A methionine on one of the target's helices sat beneath two phenylalanines and an arginine of the starting binder. The target was a hemerythrin-like domain-containing protein from Actinomycetes, and the binder was a 63-residue miniprotein that met it with two helices. All structures and binding outcomes here were computed, not measured.

Target sequence: MTEGEKARLIAWSNEMRAVHERLREALRATRASLREGRCGESATRELLLFCHGFCTALNGHHESEDRTLFPAIAAAYPDLRETLRQLEQDHSMISHLLTGLQASVDRSDPPDTLEQHLEGIAAVMENHFRYEERRLLTVLETLTLDRDLREALGPL

Starting binder: RRRRRRRRFRRFFARQLRHMFEAYRFLAARFRRNGSEDTARELDRVDRNMRRFIRFMLRFLSQ

Backbone model:
Amino acid sequence: MTEGEKARLIAWSNEMRAVHERLREALRATRASLREGRCGESATRELLLFCHGFCTALNGHHESEDRTLFPAIAAAYPDLRETLRQLEQDHSMISHLLTGLQASVDRSDPPDTLEQHLEGIAAVMENHFRYEERRLLTVLETLTLDRDLREALGPL
Amino acid sequence: RRRRRRRRFRRFFARQLRHMFEAYRFLAARFRRNGSEDTARELDRVDRNMRRFIRFMLRFLSQ
């Protein structure tokens, strides 16, 4: 790889790590807002909006990976196809968990109910991000992909 | 349909547990080699997340 080509590469490993960290922060902020709302005794409209925004962002991140980033990885690294297929299945199952949270938000359920959803999603998301990074970050260091960050990794 | 969805979730939860055990073993081996405080914190985080996940999984499957 020439020096000019290296200077023009998107560091996809750094970008995946950054999007995952922003999603961790969004979830932490939502859960912190929930604890403060408990002191106020009801789910606030702000808390419900944070929950909705988080669900949209996490789904969007996974949809972008499935549609754009993972196909590019599979093309460059055929030995990872089974790993990527399992990750896509996990994205689908996480989407089912997010649907449960979305329904709870749409009903304006109390904070305790929202907390139960968020606790489970937090555990699953952290484990999924850790595994995904463990399996993919090395190949993402060398991946050449001329696509927008949003197209490959979603809105955050 | 209900039987198929339950089987999909059981496989999903099993995959999550396997990945957590793998992460723990990797970090434990690293900690034995260098004993860094950062690695100890990561081990603790994985352990806490695994306990939280198990509670969620058991609650989910009981429904």
């Amino acid at each position: 790889m020439t020096e000019g080509e290296k200077a023009r590469l998107i560091a996809w490993s750094n970008e995946m790590r950054a999007v995952h960290e922003r999603l961790r922060e969004a979830l932490r902020a939502t859960r912190a807002s929930l604890r403060e709302g408990r002191c106020g005794e009801s789910a606030t409209r702000e808390l419900l909006l944070f929950c909705h925004g988080f669900c949209t962002a996490l789904n969007g991140h996974h949809e972008s990976e499935d549609r754009t980033l993972f196909p590019a990885i599979a093309a460059a690294y055929p030995d990872l196809r089974e790993t990527l297929r399992q990750l896509e299945q996990d994205h689908s199952m996480i989407s089912h968990l997010l649907t449960g949270l979305q329904a709870s938000v749409d009903r304006s359920d109390p904070p305790d109910t929202l907390e139960q959803h968020l606790e489970g999603i937090a555990a699953v998301m952290e484990n999924h991000f850790r595994y995904e990074e463990r399996r993919l970050l090395t190949v993402l260091e060398t991946l050449t992909l001329d696509r927008d960050l949003r197209e490959a990794l979603g809105p955050l | 349909r209900r039987r198929r969805r339950r089987r999909r979730f059981r496989r999903f939860f099993a995959r999550q547990l396997r990945h957590m055990f793998e992460a723990y073993r990797f970090l434990a081996a690293r900690f034995r080699r260098n004993g860094s405080e950062d690695t100890a914190r990561e081990l603790d985080r994985v352990d806490r997340n695994m306990r939280r996940f198990i509670r969620f999984m058991l609650r989910f499957l009981s429904q």

That methionine was target M93. Each variant was made from the parent sequence, meaning the best binder up to that point.

## Variant 1

In H19R/F53L/F56H, the original histidine had touched target Y131, and the phenylalanines target V124, L97 and G120. The predicted outcome for binding was a steep decline. No reliable complex emerged, and the three effects could not be separated.

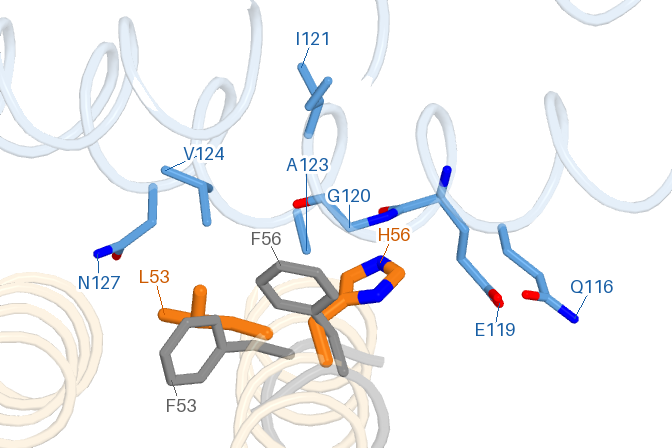
F56H and F53L overlaid on the parent pose near target G120 and V124, with old side chains gray, new ones orange and target residues blue. In every panel, a dashed line is a polar contact in that particular model; the text goes by what most predictions agree on, which may be fewer bonds.

## Variant 2

R8K/A23N/F53L changed residues that had rested on target M93, grazed R130 and R134, and covered V124, respectively. Here the substitutions sharply lowered predicted binding. Without a dependable pose, the cause stayed unclear.

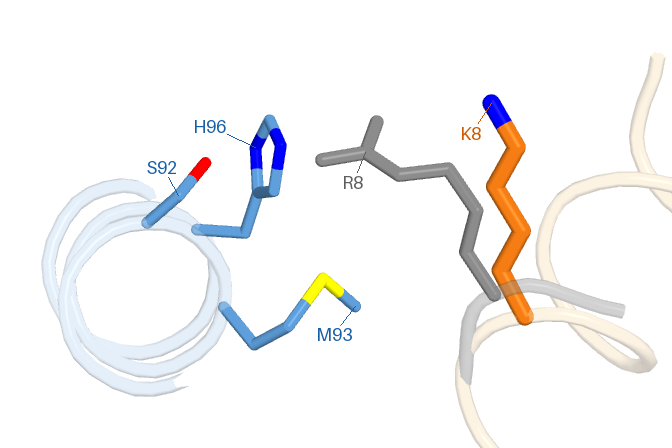
R8K on the parent pose, beside target S92, M93 and H96.

## Variant 3

R8Y/R15L/R45M replaced one arginine lying against target M93 and two forming salt bridges with target D90 and E126. Predicted affinity sank below that of the parent sequence. Binder L15 leaned on target Q86, while Y8 and M45 made only glancing contacts. Losing both salt bridges probably contributed.

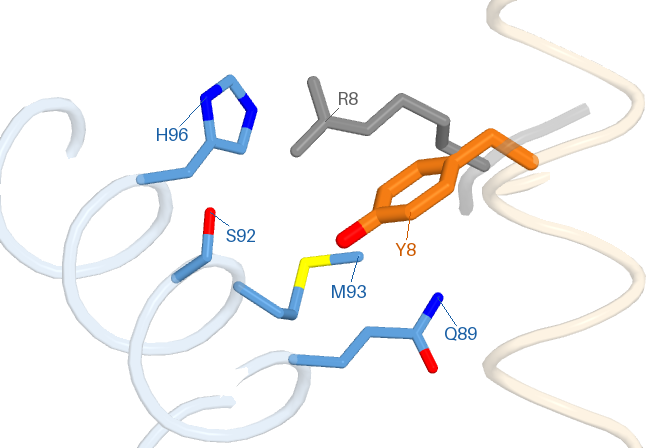
R8Y with target Q89, S92, M93 and H96.

## Variant 4

The change was M20S/A23R/R52I, at positions that had touched target N127, skimmed R130 and R134, and pressed on E119, respectively. The modelled hold became far looser. The binder found no convincing placement, leaving no contacts to explain why.

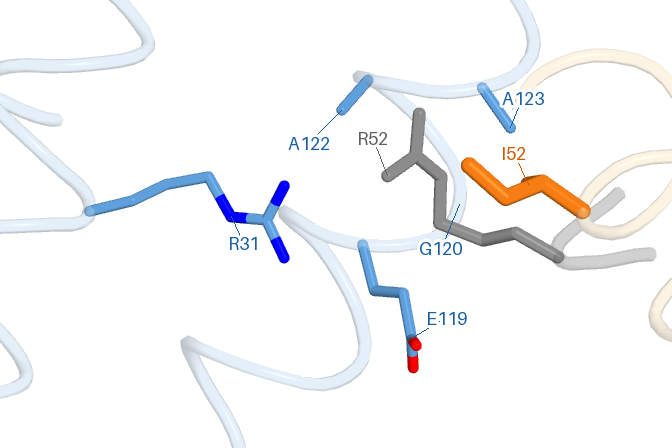
R52I on the parent pose, near target R31, E119 and A123.

## Variant 5

Q16D/R55V/F60Q replaced the glutamine hydrogen-bonded to target D90 and N127, the arginine paired with E119, and a ring on L97. The variant was dropped, as it was predicted to bind much worse. Its pose was uncertain, but an aspartate facing target D90 could have added repulsion.

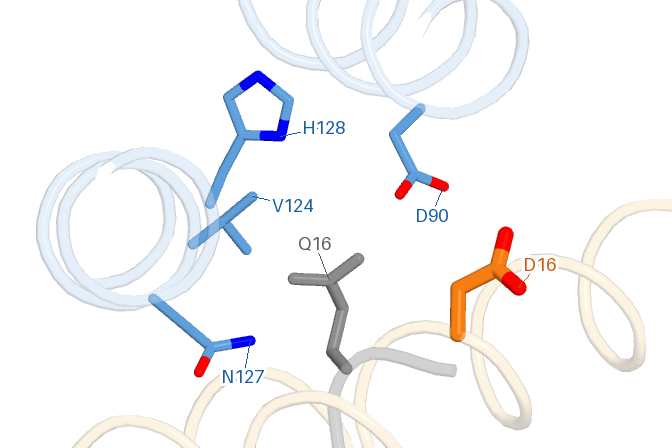
Q16D on the parent pose, with target D90, N127 and H128.

## Variant 6

In R15E/M20F/R59Y, the old residues had paired with target D90, lain against N127 and brushed E119. This was a far weaker predicted binder than the parent sequence. No trustworthy complex formed, perhaps partly because of the charge reversal opposite target D90.

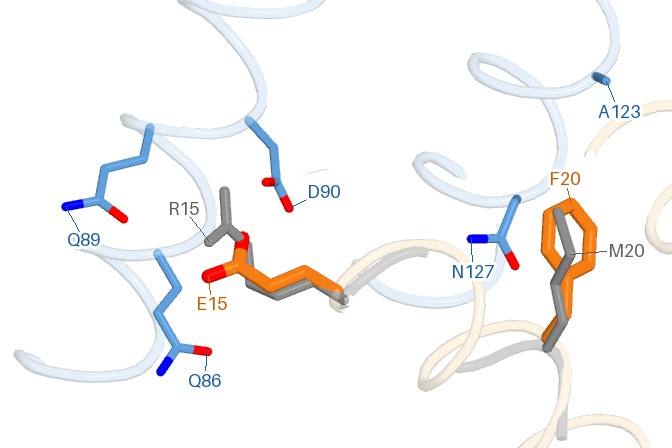
R15E and M20F on the parent pose, near target D90 and N127.

## Variant 7

F9M/A23V/R52E altered a ring on target M93 and L97, an alanine near R130 and R134, and an arginine against E119. The computed outcome was a large decline, with no settled pose. A glutamate beside target E119 may have been repelled, though its effect was not isolated.

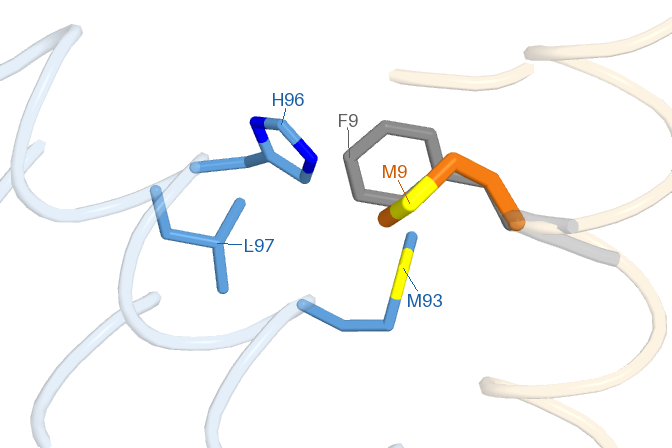
F9M on the parent pose, with target M93, H96 and L97.

## Variant 8

M20E alone replaced the methionine resting on target N127. Here one substitution greatly lowered predicted binding. The binder could not be placed reliably, possibly because a carboxylate is costly to strip of water at an interface.

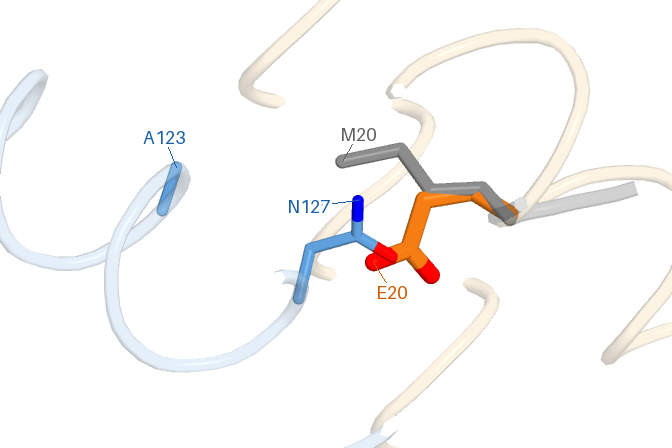
M20E on the parent pose, beside target A123 and N127.

## Variant 9

L27M changed a leucine that only just reached target R130. Expected affinity fell far below that of the parent sequence. No clear pose remained, which so marginal a contact did not explain.

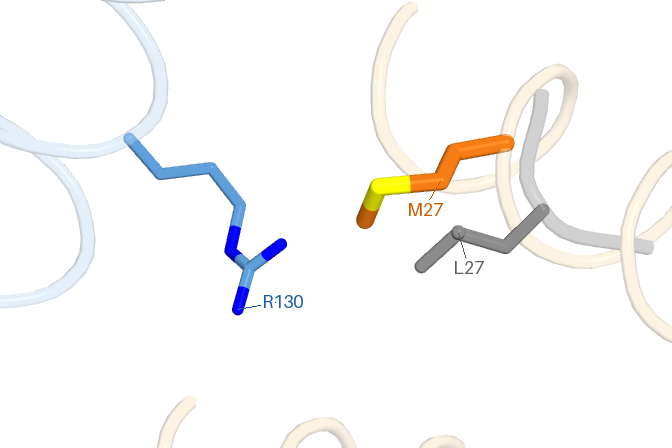
L27M on the parent pose, near target R130.

## Variant 10

The change was D44H, at a second-helix position without lasting target contact. The modelled hold became tighter, and D44H joined the parent sequence. The histidine made no steady contact either, so any benefit was presumably indirect.

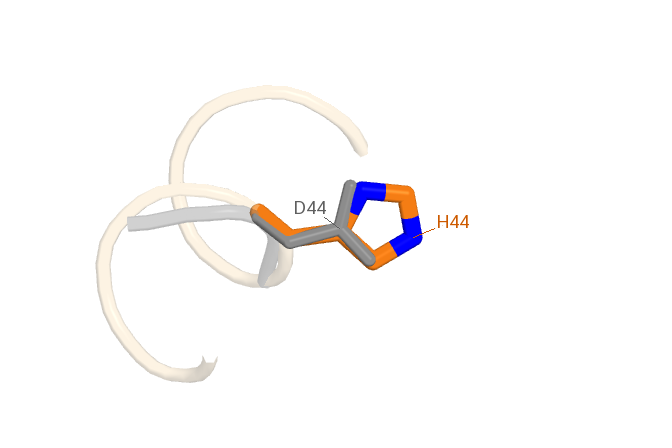
D44H, with no target residue close enough to draw.

## Variant 11

F9W/R15Q/R52A changed the ring on target M93, H96 and L97, the salt bridge to D90, and a light contact with E119 and A123. The variant was discarded, with much worse predicted binding and no credible pose. Crowding by tryptophan or the missing charge pair could have been responsible.

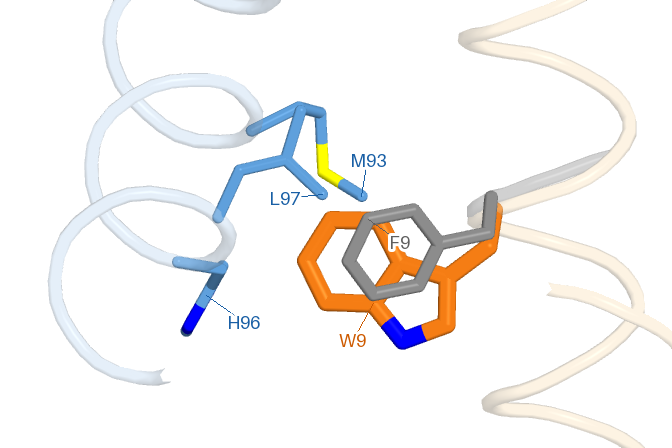
F9W on the parent pose, with target M93, H96 and L97.

## Variant 12

F56Q replaced the ring lying across target L97 and G120. The variant was a far weaker predicted binder than the parent sequence, and its placement was unresolved. Glycine leaves a shallow hollow on a helix, which a flat, nonpolar ring probably covered better than a polar amide.

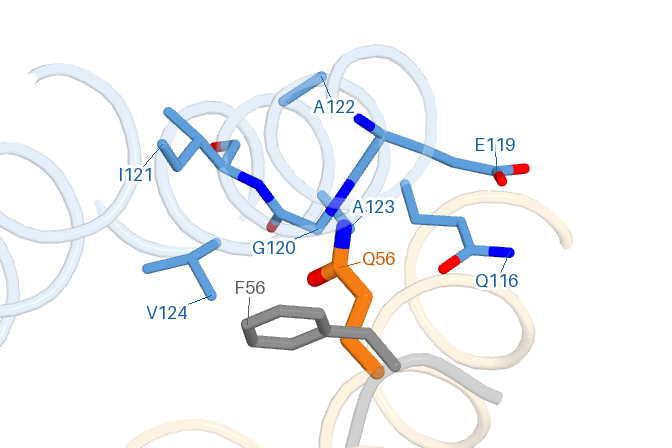
F56Q on the parent pose, near target G120 and V124.

## Variant 13

R8P/F56Y/R59M altered contacts with target M93, with L97 and G120, and with Q116, the last including a hydrogen bond. The predicted outcome was a decline. All three kept their neighbours and Y56 also reached target V124, but the hydrogen bond vanished and binder V46 left target R130. Those losses, or proline's strain on a helix, may have mattered.

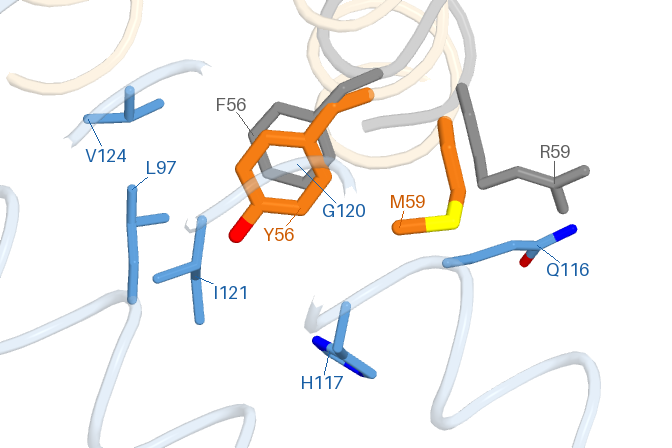
F56Y and R59M with target L97, Q116, G120 and V124.

## Variant 14

F12W/H19F/F56Y exchanged three rings, the first on target D90, M93, I94 and V124, the second on Y131, and the third on L97 and G120. Here the substitutions lowered computed binding severely. Binder W12 and F19 touched more of the target, yet E22 lost its salt bridge to target R134 and V46 left target R130. Bulkier rings may have shifted the binder away from these arginines.

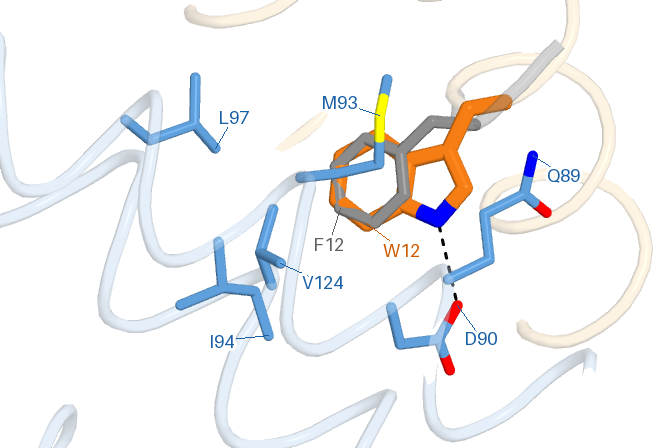
F12W among target D90, M93, I94, L97 and V124.

## Variant 15

F60W enlarged a ring that had rested on target L97. Predicted affinity stayed about level, and the parent sequence was retained. The tryptophan had no persistent target contact, suggesting that packing at this end of the helix contributed little.

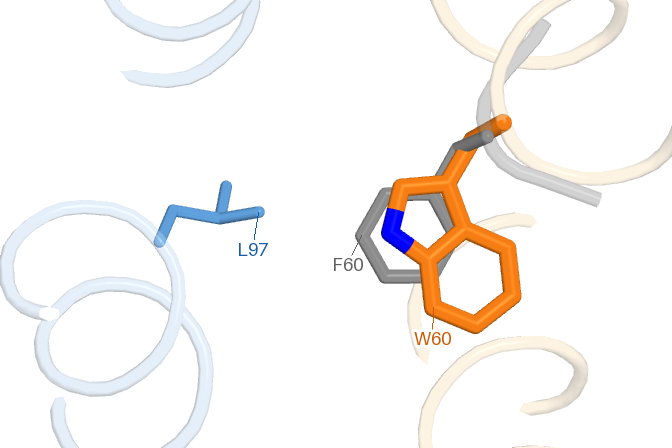
F60W beside target L97.

## Variant 16

The change was R5L/M20S/F53L, where the old residues had grazed target H96 and sat against N127 and V124. The modelled hold became far tighter, and all three were carried forward. Binder L5 settled on target H96, S20 scarcely reached N127, and L53 spanned A123, V124 and N127. Binder F56 also gained target V124, while R52 took over from R55 in pairing with target E119.

Smaller side chains may have let the helices seat better, but no substitution could be credited alone. M20S and F53L had both appeared in much weaker predicted binders, so a poor combination did not rule out its members.

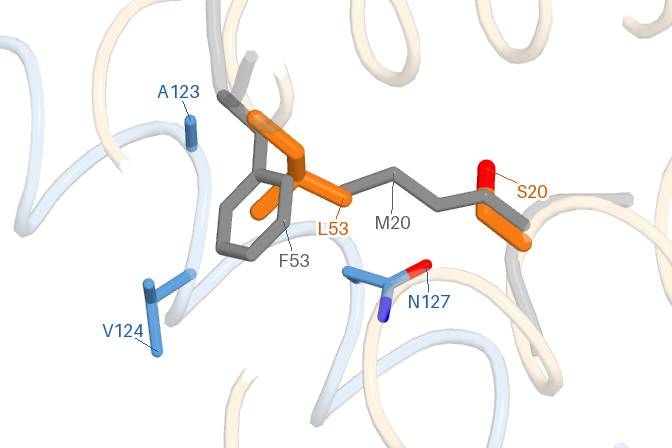
F53L and M20S with target A123, V124 and N127.

## Variant 17

N49D replaced an asparagine that hydrogen-bonded to the backbone of target A123 and lay against E126. The variant was dropped for much worse predicted binding. Binder D49 gained a salt bridge with target R130 but lost the backbone bond. Aspartate cannot donate that bond, and its charge probably sat poorly near target E126.

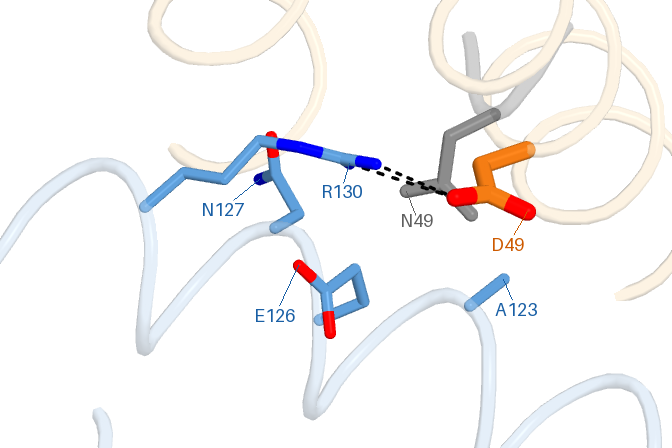
N49D with target A123, E126, N127 and R130.

## Variant 18

A23G/E37Q/L58R changed an alanine just reaching target R134 and two residues without steady target contacts. This was a stronger predicted binder than the parent sequence, and it was kept. The three positions gained no contacts, but binder H19 added a backbone hydrogen bond with target R134. Glycine may have made room for that arginine, although this was not tested separately.

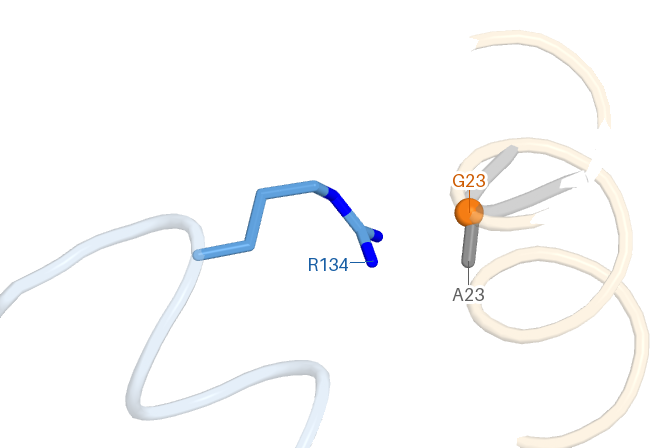
A23G beside target R134.

## What the predictions favored

The best design carried R5L/M20S/A23G/E37Q/D44H/F53L/L58R and was predicted to bind far better than the start, with a confidently modelled interface.

Final binder: RRRRLRRRFRRFFARQLRHSFEGYRFLAARFRRNGSQDTARELHRVDRNMRRLIRFMRRFLSQ

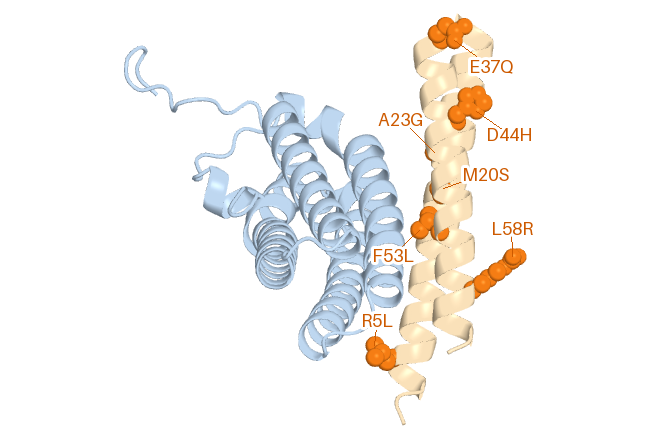
The final complex, with the target pale blue, the binder pale orange and side chains differing from the start as orange spheres.

The predictions favored a nonpolar centre, with binder L5, F9 and F12 over the target's M93, H96 and L97 patch, and binder L53 and F56 over its G120 to V124 stretch. Neutral amides at binder Q16 and N49 supplied hydrogen bonds. Around them, binder R15, E22, E42 and R52 paired with target D90, R134, R130 and E119, respectively, and a small serine at position 20 was part of the best combination.

Single substitutions argued against acids at binder positions 20 and 49, glutamine at 56 and methionine at 27, whereas position 60 tolerated tryptophan. Less directly, combined substitutions argued against removing R15 or enlarging the central rings, even when that added contacts.